# Fitting an antibody to a DUF2795 domain-containing protein

The starting design is an antibody Fv whose heavy chain (HC) and light chain (LC) lie across several helices and a neighboring strand of the target, a DUF2795 domain-containing protein. Every structure here is computed, and every statement about binding is inferred from those models, with nothing measured.

Target sequence: MAARPPQNDTSEPDSIEFGIAALADDVDTADIDYPADATEITRALDDVSVPIDAAGNTVAISDALAAAPKDRFDSRRDLLETLHPVFEEFRAKASKSLMGRLRSLVPF

Starting design: VH: EVQLVESGGGLVQPGGSLRLSCAASGFTIDDYYMHWVRQAPGKGLEWVAKIYPYSDSTYYADSVKGRFTISADTSKNTAYLQMNSLRAEDTAVYYCSRSLGGSSTSGSAYWGQGTLVTVSS VL: DIQMTQSPSSLSASVGDRVTITCRASQDIDNHLAWYQQKPGKAPKLLIYSTFMDASGVPSRFSGSRSGTDFTLTISSLQPEDFATYYCQQLYSKGPSTFGQGTKVEIK

A model of the two together, with the target as the first chain:
Amino acid sequence: MAARPPQNDTSEPDSIEFGIAALADDVDTADIDYPADATEITRALDDVSVPIDAAGNTVAISDALAAAPKDRFDSRRDLLETLHPVFEEFRAKASKSLMGRLRSLVPF
Amino acid sequence: EVQLVESGGGLVQPGGSLRLSCAASGFTIDDYYMHWVRQAPGKGLEWVAKIYPYSDSTYYADSVKGRFTISADTSKNTAYLQMNSLRAEDTAVYYCSRSLGGSSTSGSAYWGQGTLVTVSS
Amino acid sequence: DIQMTQSPSSLSASVGDRVTITCRASQDIDNHLAWYQQKPGKAPKLLIYSTFMDASGVPSRFSGSRSGTDFTLTISSLQPEDFATYYCQQLYSKGPSTFGQGTKVEIK
Repeated sequence: MAARPPQNDTSEPDSIEFGIAALADDVDTADIDYPADATEITRALDDVSVPIDAAGNTVAISDALAAAPKDRFDSRRDLLETLHPVFEEFRAKASKSLMGRLRSLVPF
Repeated sequence: EVQLVESGGGLVQPGGSLRLSCAASGFTIDDYYMHWVRQAPGKGLEWVAKIYPYSDSTYYADSVKGRFTISADTSKNTAYLQMNSLRAEDTAVYYCSRSLGGSSTSGSAYWGQGTLVTVSS
Repeated sequence: DIQMTQSPSSLSASVGDRVTITCRASQDIDNHLAWYQQKPGKAPKLLIYSTFMDASGVPSRFSGSRSGTDFTLTISSLQPEDFATYYCQQLYSKGPSTFGQGTKVEIK
């Protein structure tokens, strides 16, 4: 048996992807007509919740788009590159929340 | 510039009816969730209803279900709250608000000034 | 029907104090929680959305955090303009939304 999943493309891998890696398949399946604005993208993706870390945190695509510096996108690449730092900011803030919780427990 | 302007508040007797309007400018309301939120004098915020005008999806708090109807007229870019069978406990300032993005899970980024509804004999 | 239990109902603090306000959800709501500030006679102002994310123009002293169904708003160094009432709101799924009861913050 190979160390990786079977080459059959009918099975979904069990791996967890985060941020733009997790979003990329949904974006490709949605077949978005570019240029597209944030509302068109949200509707095309059915406002999918994107996993952003291994702790189980997710963010809805509409919330990620609202945090982006622009609301129109010329391509798949433009969309994913624009959203990457948004997902990284969310991940950083979620991680900071965990560190704050751990610090509050320690001084006992 | 995004603006929301509520109107239609006033004094009404118990059992009466009133229709609130929320005129929106600077965006197209069918792209967002539009909410009504009320605040009784000296009390906290109470969510009342929301609509997604693109799909005409509506949701209500249990306290108003069956008595209030939220609607939207996209040609006028205006949301409405039809309030029937009004009770004294419906006395509040009624705010219209718009979601941050096109999601039902977004907080309300934009608010109107509020319109006062008083239900009293 | 999701209940939001907010605490404390009021507090008094000095300028420069760290202030924490907590909301507990009656069930899992993912990260679909917003925090608002309301000053007397004014409409609410969005501070935090998606548990962690700062709304536009919100000072960095405001932050959101989460542990399970417990959500916290922290003001790291209270300022005189932070006298207000604070509310959480759950926006889980497409169903009805609810607010917490509010926390009045008084500056001494």

Numbering runs sequentially along each chain. Antibody residues carry HC or LC, and all other residues belong to the target.

At one end of the site, the target's R43 forms a salt bridge with HC D31, hydrogen bonds to HC Y52 and the backbone of HC D30, and rests against HC Y54. In the middle, serines of the CDR-H3 loop reach D47, S62 and D63, while LC S50 also bonds to D63 and touches F90. At the other end, LC F52 and LC M53 cover a helical stretch from E89 to S97.

Each design is made from the best one so far, called the reference, and compared with it.

## The acidic center and the R43 helix

Will S to F at HC position 103, T to E at HC position 105 and S to E at LC position 50 let the antibody engage the target more strongly? No, it is predicted to engage far less strongly, and the starting design remains the reference. HC S103 bonds to D47 and S62, LC S50 bonds to D63, and HC T105 grazes both aspartates. The new design cannot be placed reliably. Charge repulsion from the glutamates or crowding by the phenylalanine could be responsible.

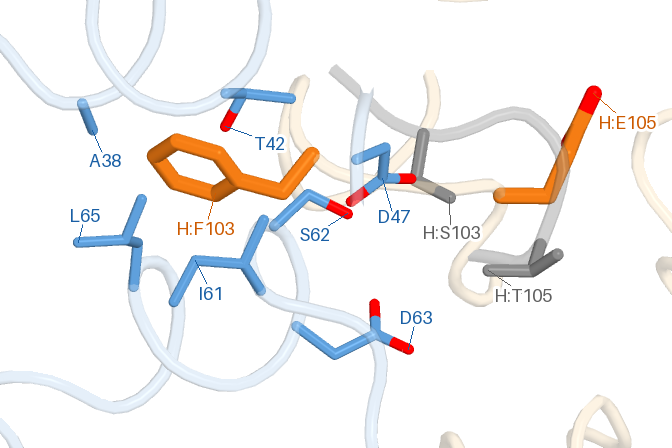
S to F at HC position 103 and T to E at HC position 105 are laid onto the reference pose near D47, S62 and D63, with old side chains gray, new ones orange and target residues blue. These views use one predicted model apiece and draw its polar contacts as dashes; a bond that most other predictions lack is treated as absent in the text.

Could Y to L at HC position 52 weaken the interaction? Unlikely; it is expected to stay similar, and the reference stands. Leucine lacks the tyrosine's hydrogen bond to R43 and makes no lasting contact, and the HC D30 backbone lets go of R43 too. These bonds appear dispensable here.

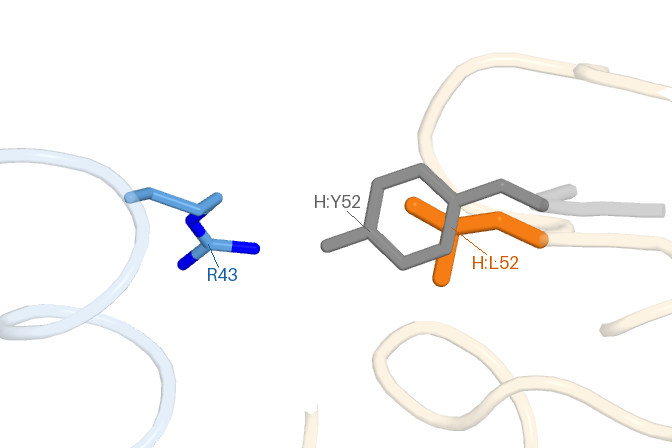
Y to L at HC position 52 is shown beside R43.

Do D to G at HC position 30, Y to D at HC position 54 and F to I at LC position 52 leave binding intact? No, they impair predicted binding and are dropped. The original HC residues contact R43, and LC F52 spreads over K93, A94 and S97. Losing aromatic packing at both ends may be the cost, but without a dependable pose the cause stays uncertain.

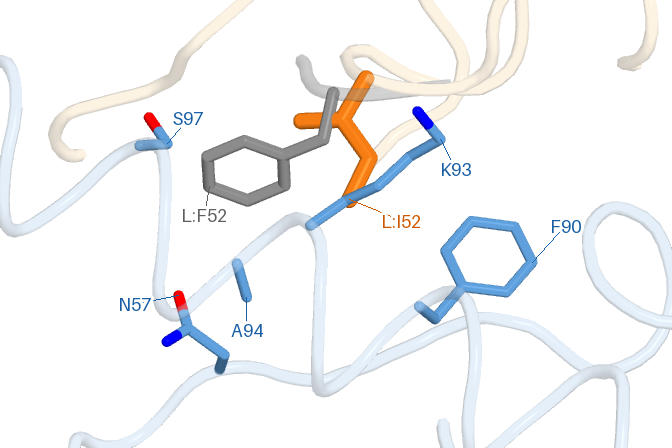
F to I at LC position 52 appears among F90, K93, A94 and S97.

## The light chain around D63 and S49

Will L to Y at LC position 91 give a stronger hold on the target? Yes, the predicted hold is far stronger, and this design becomes the reference. Leucine has no consistent partner, whereas the longer tyrosine reaches D63 with a hydrogen bond. Its hydroxyl is a good donor for a carboxylate, which plausibly explains the gain.

The surroundings adjust as well. LC S50 stops bonding to D63, HC S103 trades D47 for T42 and the backbone of T39, and HC S104 bonds to S62. The HC D30 backbone releases R43.

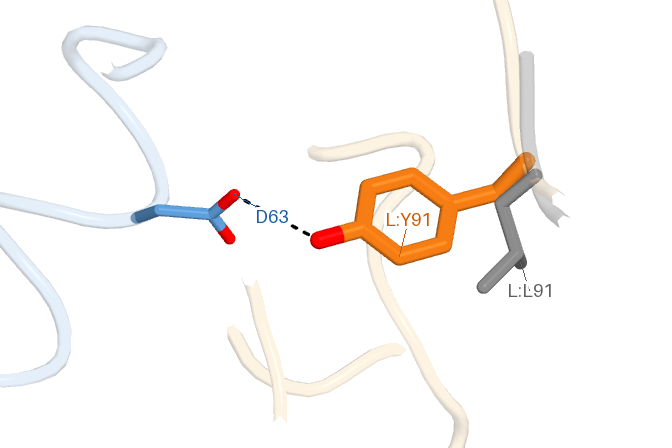
L to Y at LC position 91 is shown with D63.

Could D to Q at HC position 31 and S to T at LC position 50 weaken the interaction? Yes, the model suggests they do, so neither is kept. The neutral glutamine still rests on T39 but gives up the salt bridge to R43. The threonine bonds to D63 and presses on V59 and F90, while LC N31 and LC F52 lose touch with F90. Either the missing charge or the disturbed packing could account for the result.

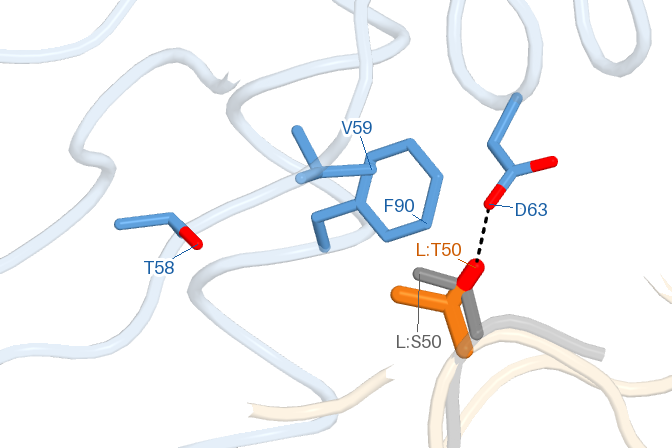
S to T at LC position 50 appears beside T58, V59, D63 and F90.

Do S to A at HC position 99 and H to R at LC position 32 leave binding intact? Yes, and they improve it in the prediction, so both join the reference. LC H32 only brushes S49 and A60, but arginine hydrogen bonds to S49 and lies against A60. LC D30 also gains a bond to T58. A long, positive side chain seems well suited to this acidic neighborhood. HC position 99 has no stable contact before or after, though an indirect contribution cannot be excluded.

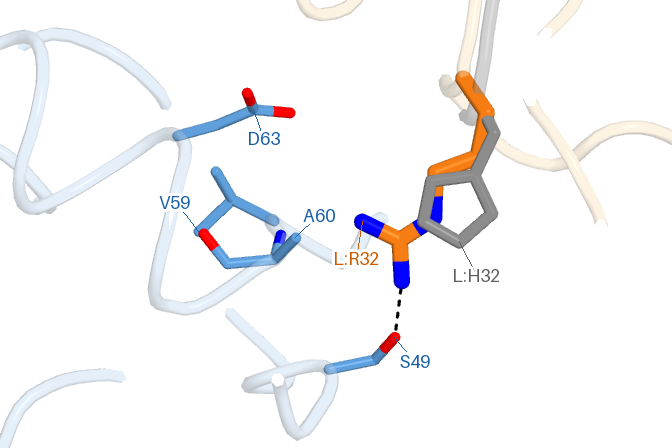
H to R at LC position 32 is drawn with S49, V59, A60 and D63.

## The rim and the CDR-H3 loop

Will Y to I at LC position 92 make the antibody engage more strongly? No, it is expected to bind about as strongly, and the reference is unchanged. Neither side chain settles against the target. Elsewhere, LC D30 switches from T58 to S49 and packing is added at T39 and K93, with no evident benefit.

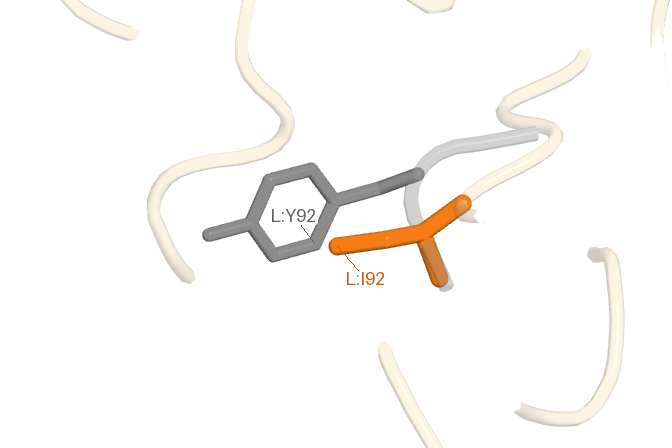
Y to I at LC position 92 is shown, with no target residue near enough to draw.

Could Y to F at HC position 32 loosen the interaction? Probably not; computed binding stays similar, and the reference keeps its tyrosine. Neither ring holds a lasting contact, so the hydroxyl appears to matter little. A new bond from LC R32 to T58 brings no clear gain.

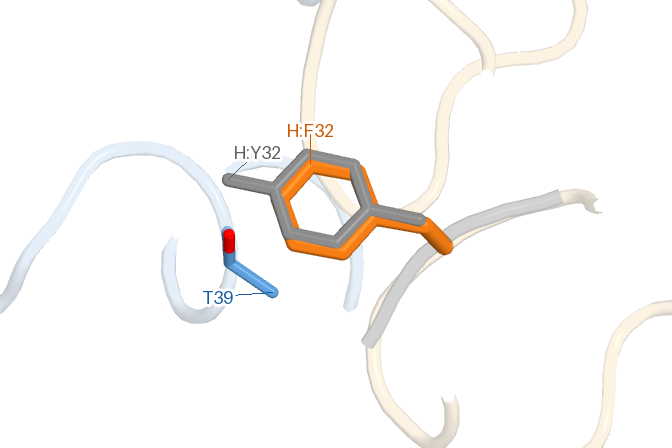
Y to F at HC position 32 appears near T39.

Do T to I at HC position 105 and S to T at LC position 50 preserve binding? No, modeled binding suffers, and both are set aside. HC position 105 merely skims D47 either way. LC T50 bonds to D63 and touches F90, while the bond from LC Y91 to D63 disappears. The threonine may be displacing a more useful partner, although the HC replacement could share the blame.

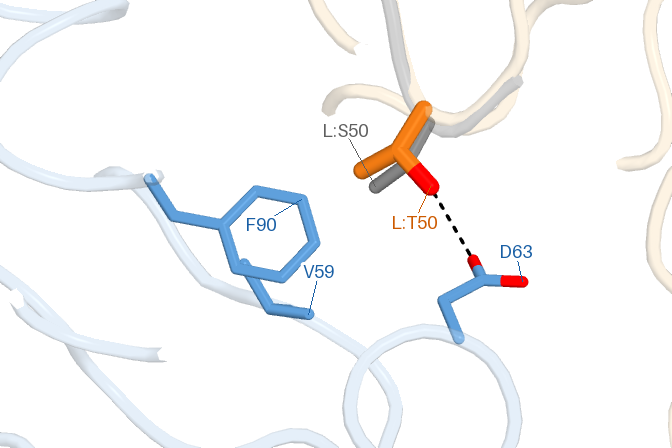
S to T at LC position 50 is drawn with V59, D63 and F90.

Will G to S at HC position 102 strengthen engagement? No, the predicted strength is about the same, so glycine stays. Where glycine hardly reaches T39 and T42, serine nestles against T39 and bonds to its side chain and backbone. However, HC S103 loses its own bond to that backbone and its packing on R43, so the gains and losses may cancel.

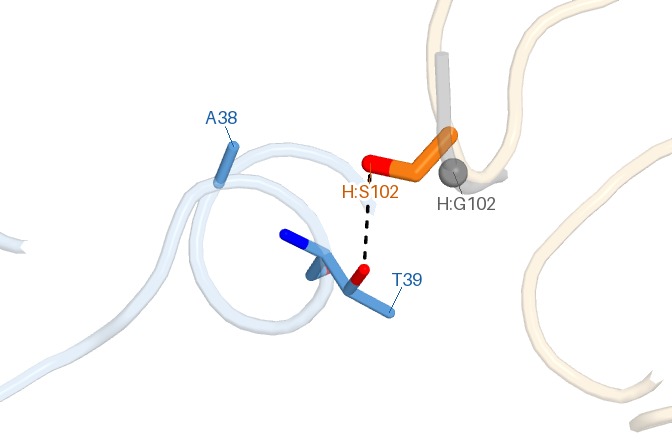
G to S at HC position 102 is shown beside A38 and T39.

## The CDR-L3 loop

Could Y to D at LC position 91 weaken the interaction? Yes, it is predicted to weaken it greatly, and tyrosine is retained. The short aspartate loses the hydrogen bond to D63 and brings a like charge into its vicinity. HC S104 and LC S50 bond to D63 instead, while HC S103 loses contacts with T39, T42 and R43. Together with the leucine result, this suggests that the position needs both reach and a hydrogen bond donor.

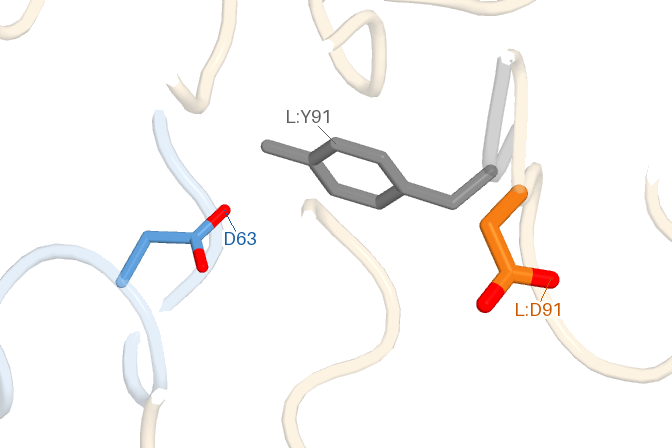
Y to D at LC position 91 appears with D63.

Does G to L at LC position 95 leave binding intact? Yes, it is essentially untouched in the model, and the reference stands. Neither residue makes a sustained contact, and the other contacts hold. The added hydrophobic bulk apparently finds nothing on the target to cover.

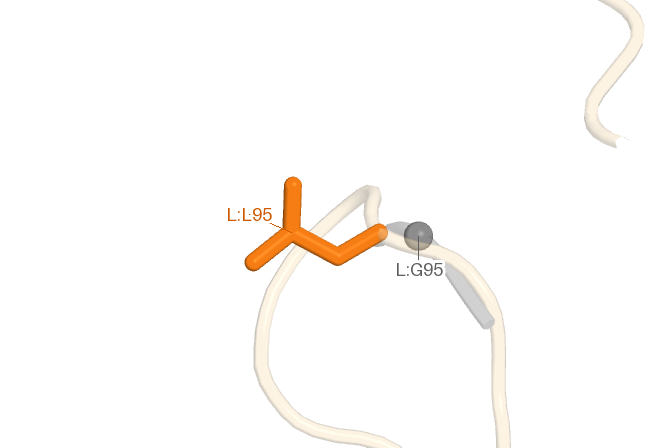
G to L at LC position 95 is shown, with no target residue within drawing distance.

## The F90 and R43 helices

Will Y to K at HC position 32, S to D at LC position 50 and F to W at LC position 52 tighten binding? No, it is expected to be far weaker, and the design is discarded. In the reference, HC Y32 has no regular partner, LC S50 sits against D63, and LC F52 covers F90, K93, A94 and S97. No trustworthy pose emerges after the replacements. An aspartate facing D63 is a reasonable suspect, but its effect cannot be separated from the others.

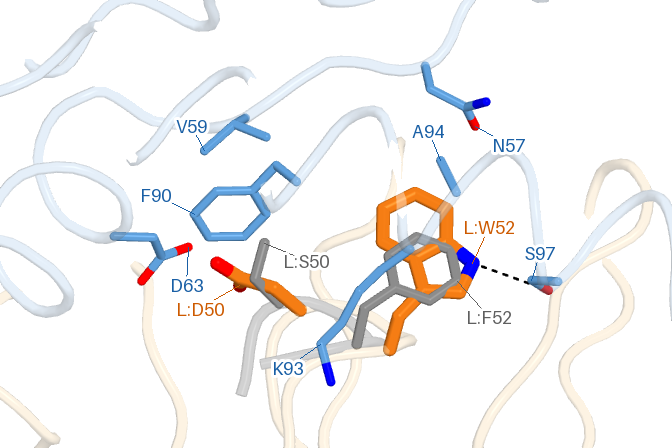
S to D at LC position 50 and F to W at LC position 52 are drawn near D63, F90, K93, A94 and S97.

Could G to T at HC position 102 and F to W at LC position 52 weaken the interaction? Yes, the prediction is for weaker binding, so neither is carried forward. The tryptophan keeps K93 and A94 but exchanges F90 and S97 for the target's I52 and N57, and LC N31 loses its bond to N57. The threonine engages A38 and T39, while HC S103 gives up contacts with T39 and R43. Serine makes a similar trade harmlessly, which casts suspicion on the larger ring without proving it responsible.

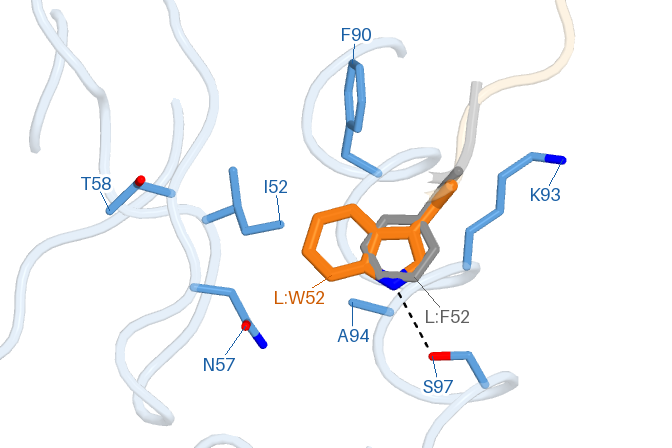
F to W at LC position 52 appears among the target's I52, N57, F90, K93, A94 and S97.

Do Y to D at HC position 52, S to G at HC position 103 and P to S at LC position 96 leave binding intact? Yes, and predicted binding improves, making this design the reference. HC D52 forms a salt bridge with R43 in place of the tyrosine's hydrogen bond. HC D31 loses its own salt bridge there, and the HC D30 backbone regains its bond.

HC G103 only grazes T39, T42 and R43, which the serine engages, and LC position 96 remains without a firm contact. HC S104 gains a bond to D47, while HC S106 releases D63 and LC D30 releases T58. The new charge pairing and more flexible loops may both help, but no single replacement can take the credit.

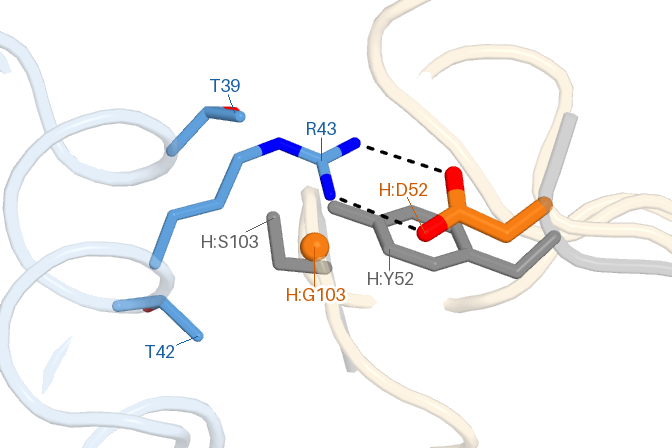
Y to D at HC position 52 and S to G at HC position 103 are shown with T39, T42 and R43.

Will S to P at LC position 50 let the antibody engage more strongly? No, the computed engagement is far weaker, and serine stays. Proline touches D63 and F90 as serine does, but neighboring LC Y49 loses its packing on D63. That small change hardly explains so large a drop. Proline's rigid backbone and missing amide hydrogen may strain the loop.

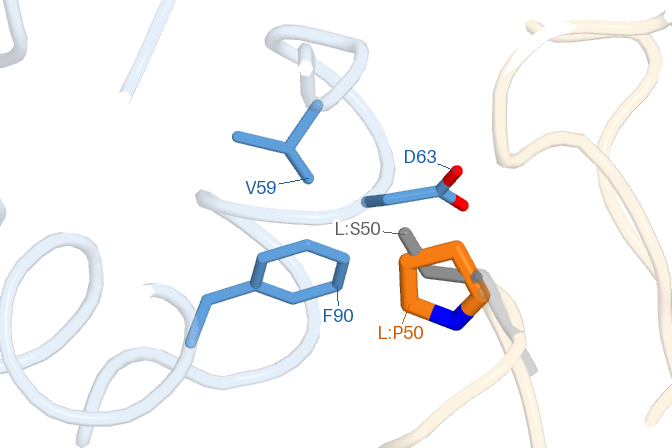
S to P at LC position 50 is drawn beside V59, D63 and F90.

## The interface as a whole

The best design carries HC D52, HC A99, HC G103, LC R32, LC Y91 and LC S96. It is predicted to bind far better than the starting design, and its interface is modeled with confidence.

Final design: VH: EVQLVESGGGLVQPGGSLRLSCAASGFTIDDYYMHWVRQAPGKGLEWVAKIDPYSDSTYYADSVKGRFTISADTSKNTAYLQMNSLRAEDTAVYYCSRALGGGSTSGSAYWGQGTLVTVSS VL: DIQMTQSPSSLSASVGDRVTITCRASQDIDNRLAWYQQKPGKAPKLLIYSTFMDASGVPSRFSGSRSGTDFTLTISSLQPEDFATYYCQQYYSKGSSTFGQGTKVEIK

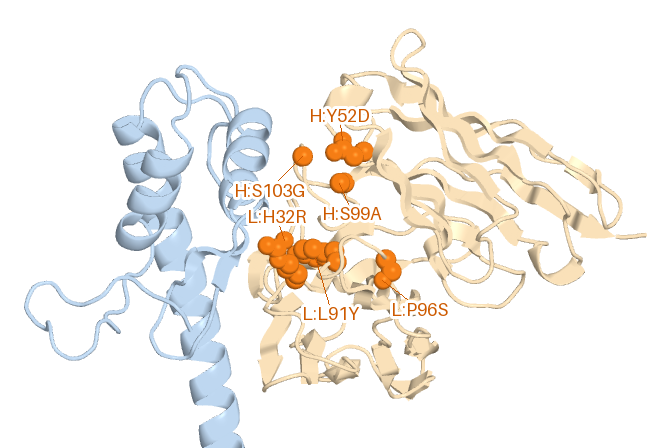
The whole final complex shows the target in pale blue and the antibody in pale orange, with side chains that differ from the start as orange spheres.

At the acidic center, the predictions favor hydrogen bond donors and positive charge. The clearest case is tyrosine at LC position 91, reaching D63. Around it in the best design, LC R32 meets D47, S49 and A60, LC K94 pairs with D46, and HC S104 bonds to D47 and S62.

At R43, the favored arrangement combines an acidic partner at HC position 52 with aromatic packing from HC Y54 and a small residue at HC position 103. Along the F90 helix, it keeps serine at LC position 50 and phenylalanine at LC position 52, beside LC M53. Most of these preferences rest on replacements made together, so they are less certain.

The predictions argue most directly against aspartate at LC position 91 and proline at LC position 50. More tentatively, they disfavor acids or threonine at LC position 50, isoleucine or tryptophan at LC position 52, and a bulky ring at HC position 103. They offer little reward for a new contact that simply takes the place of a neighbor's.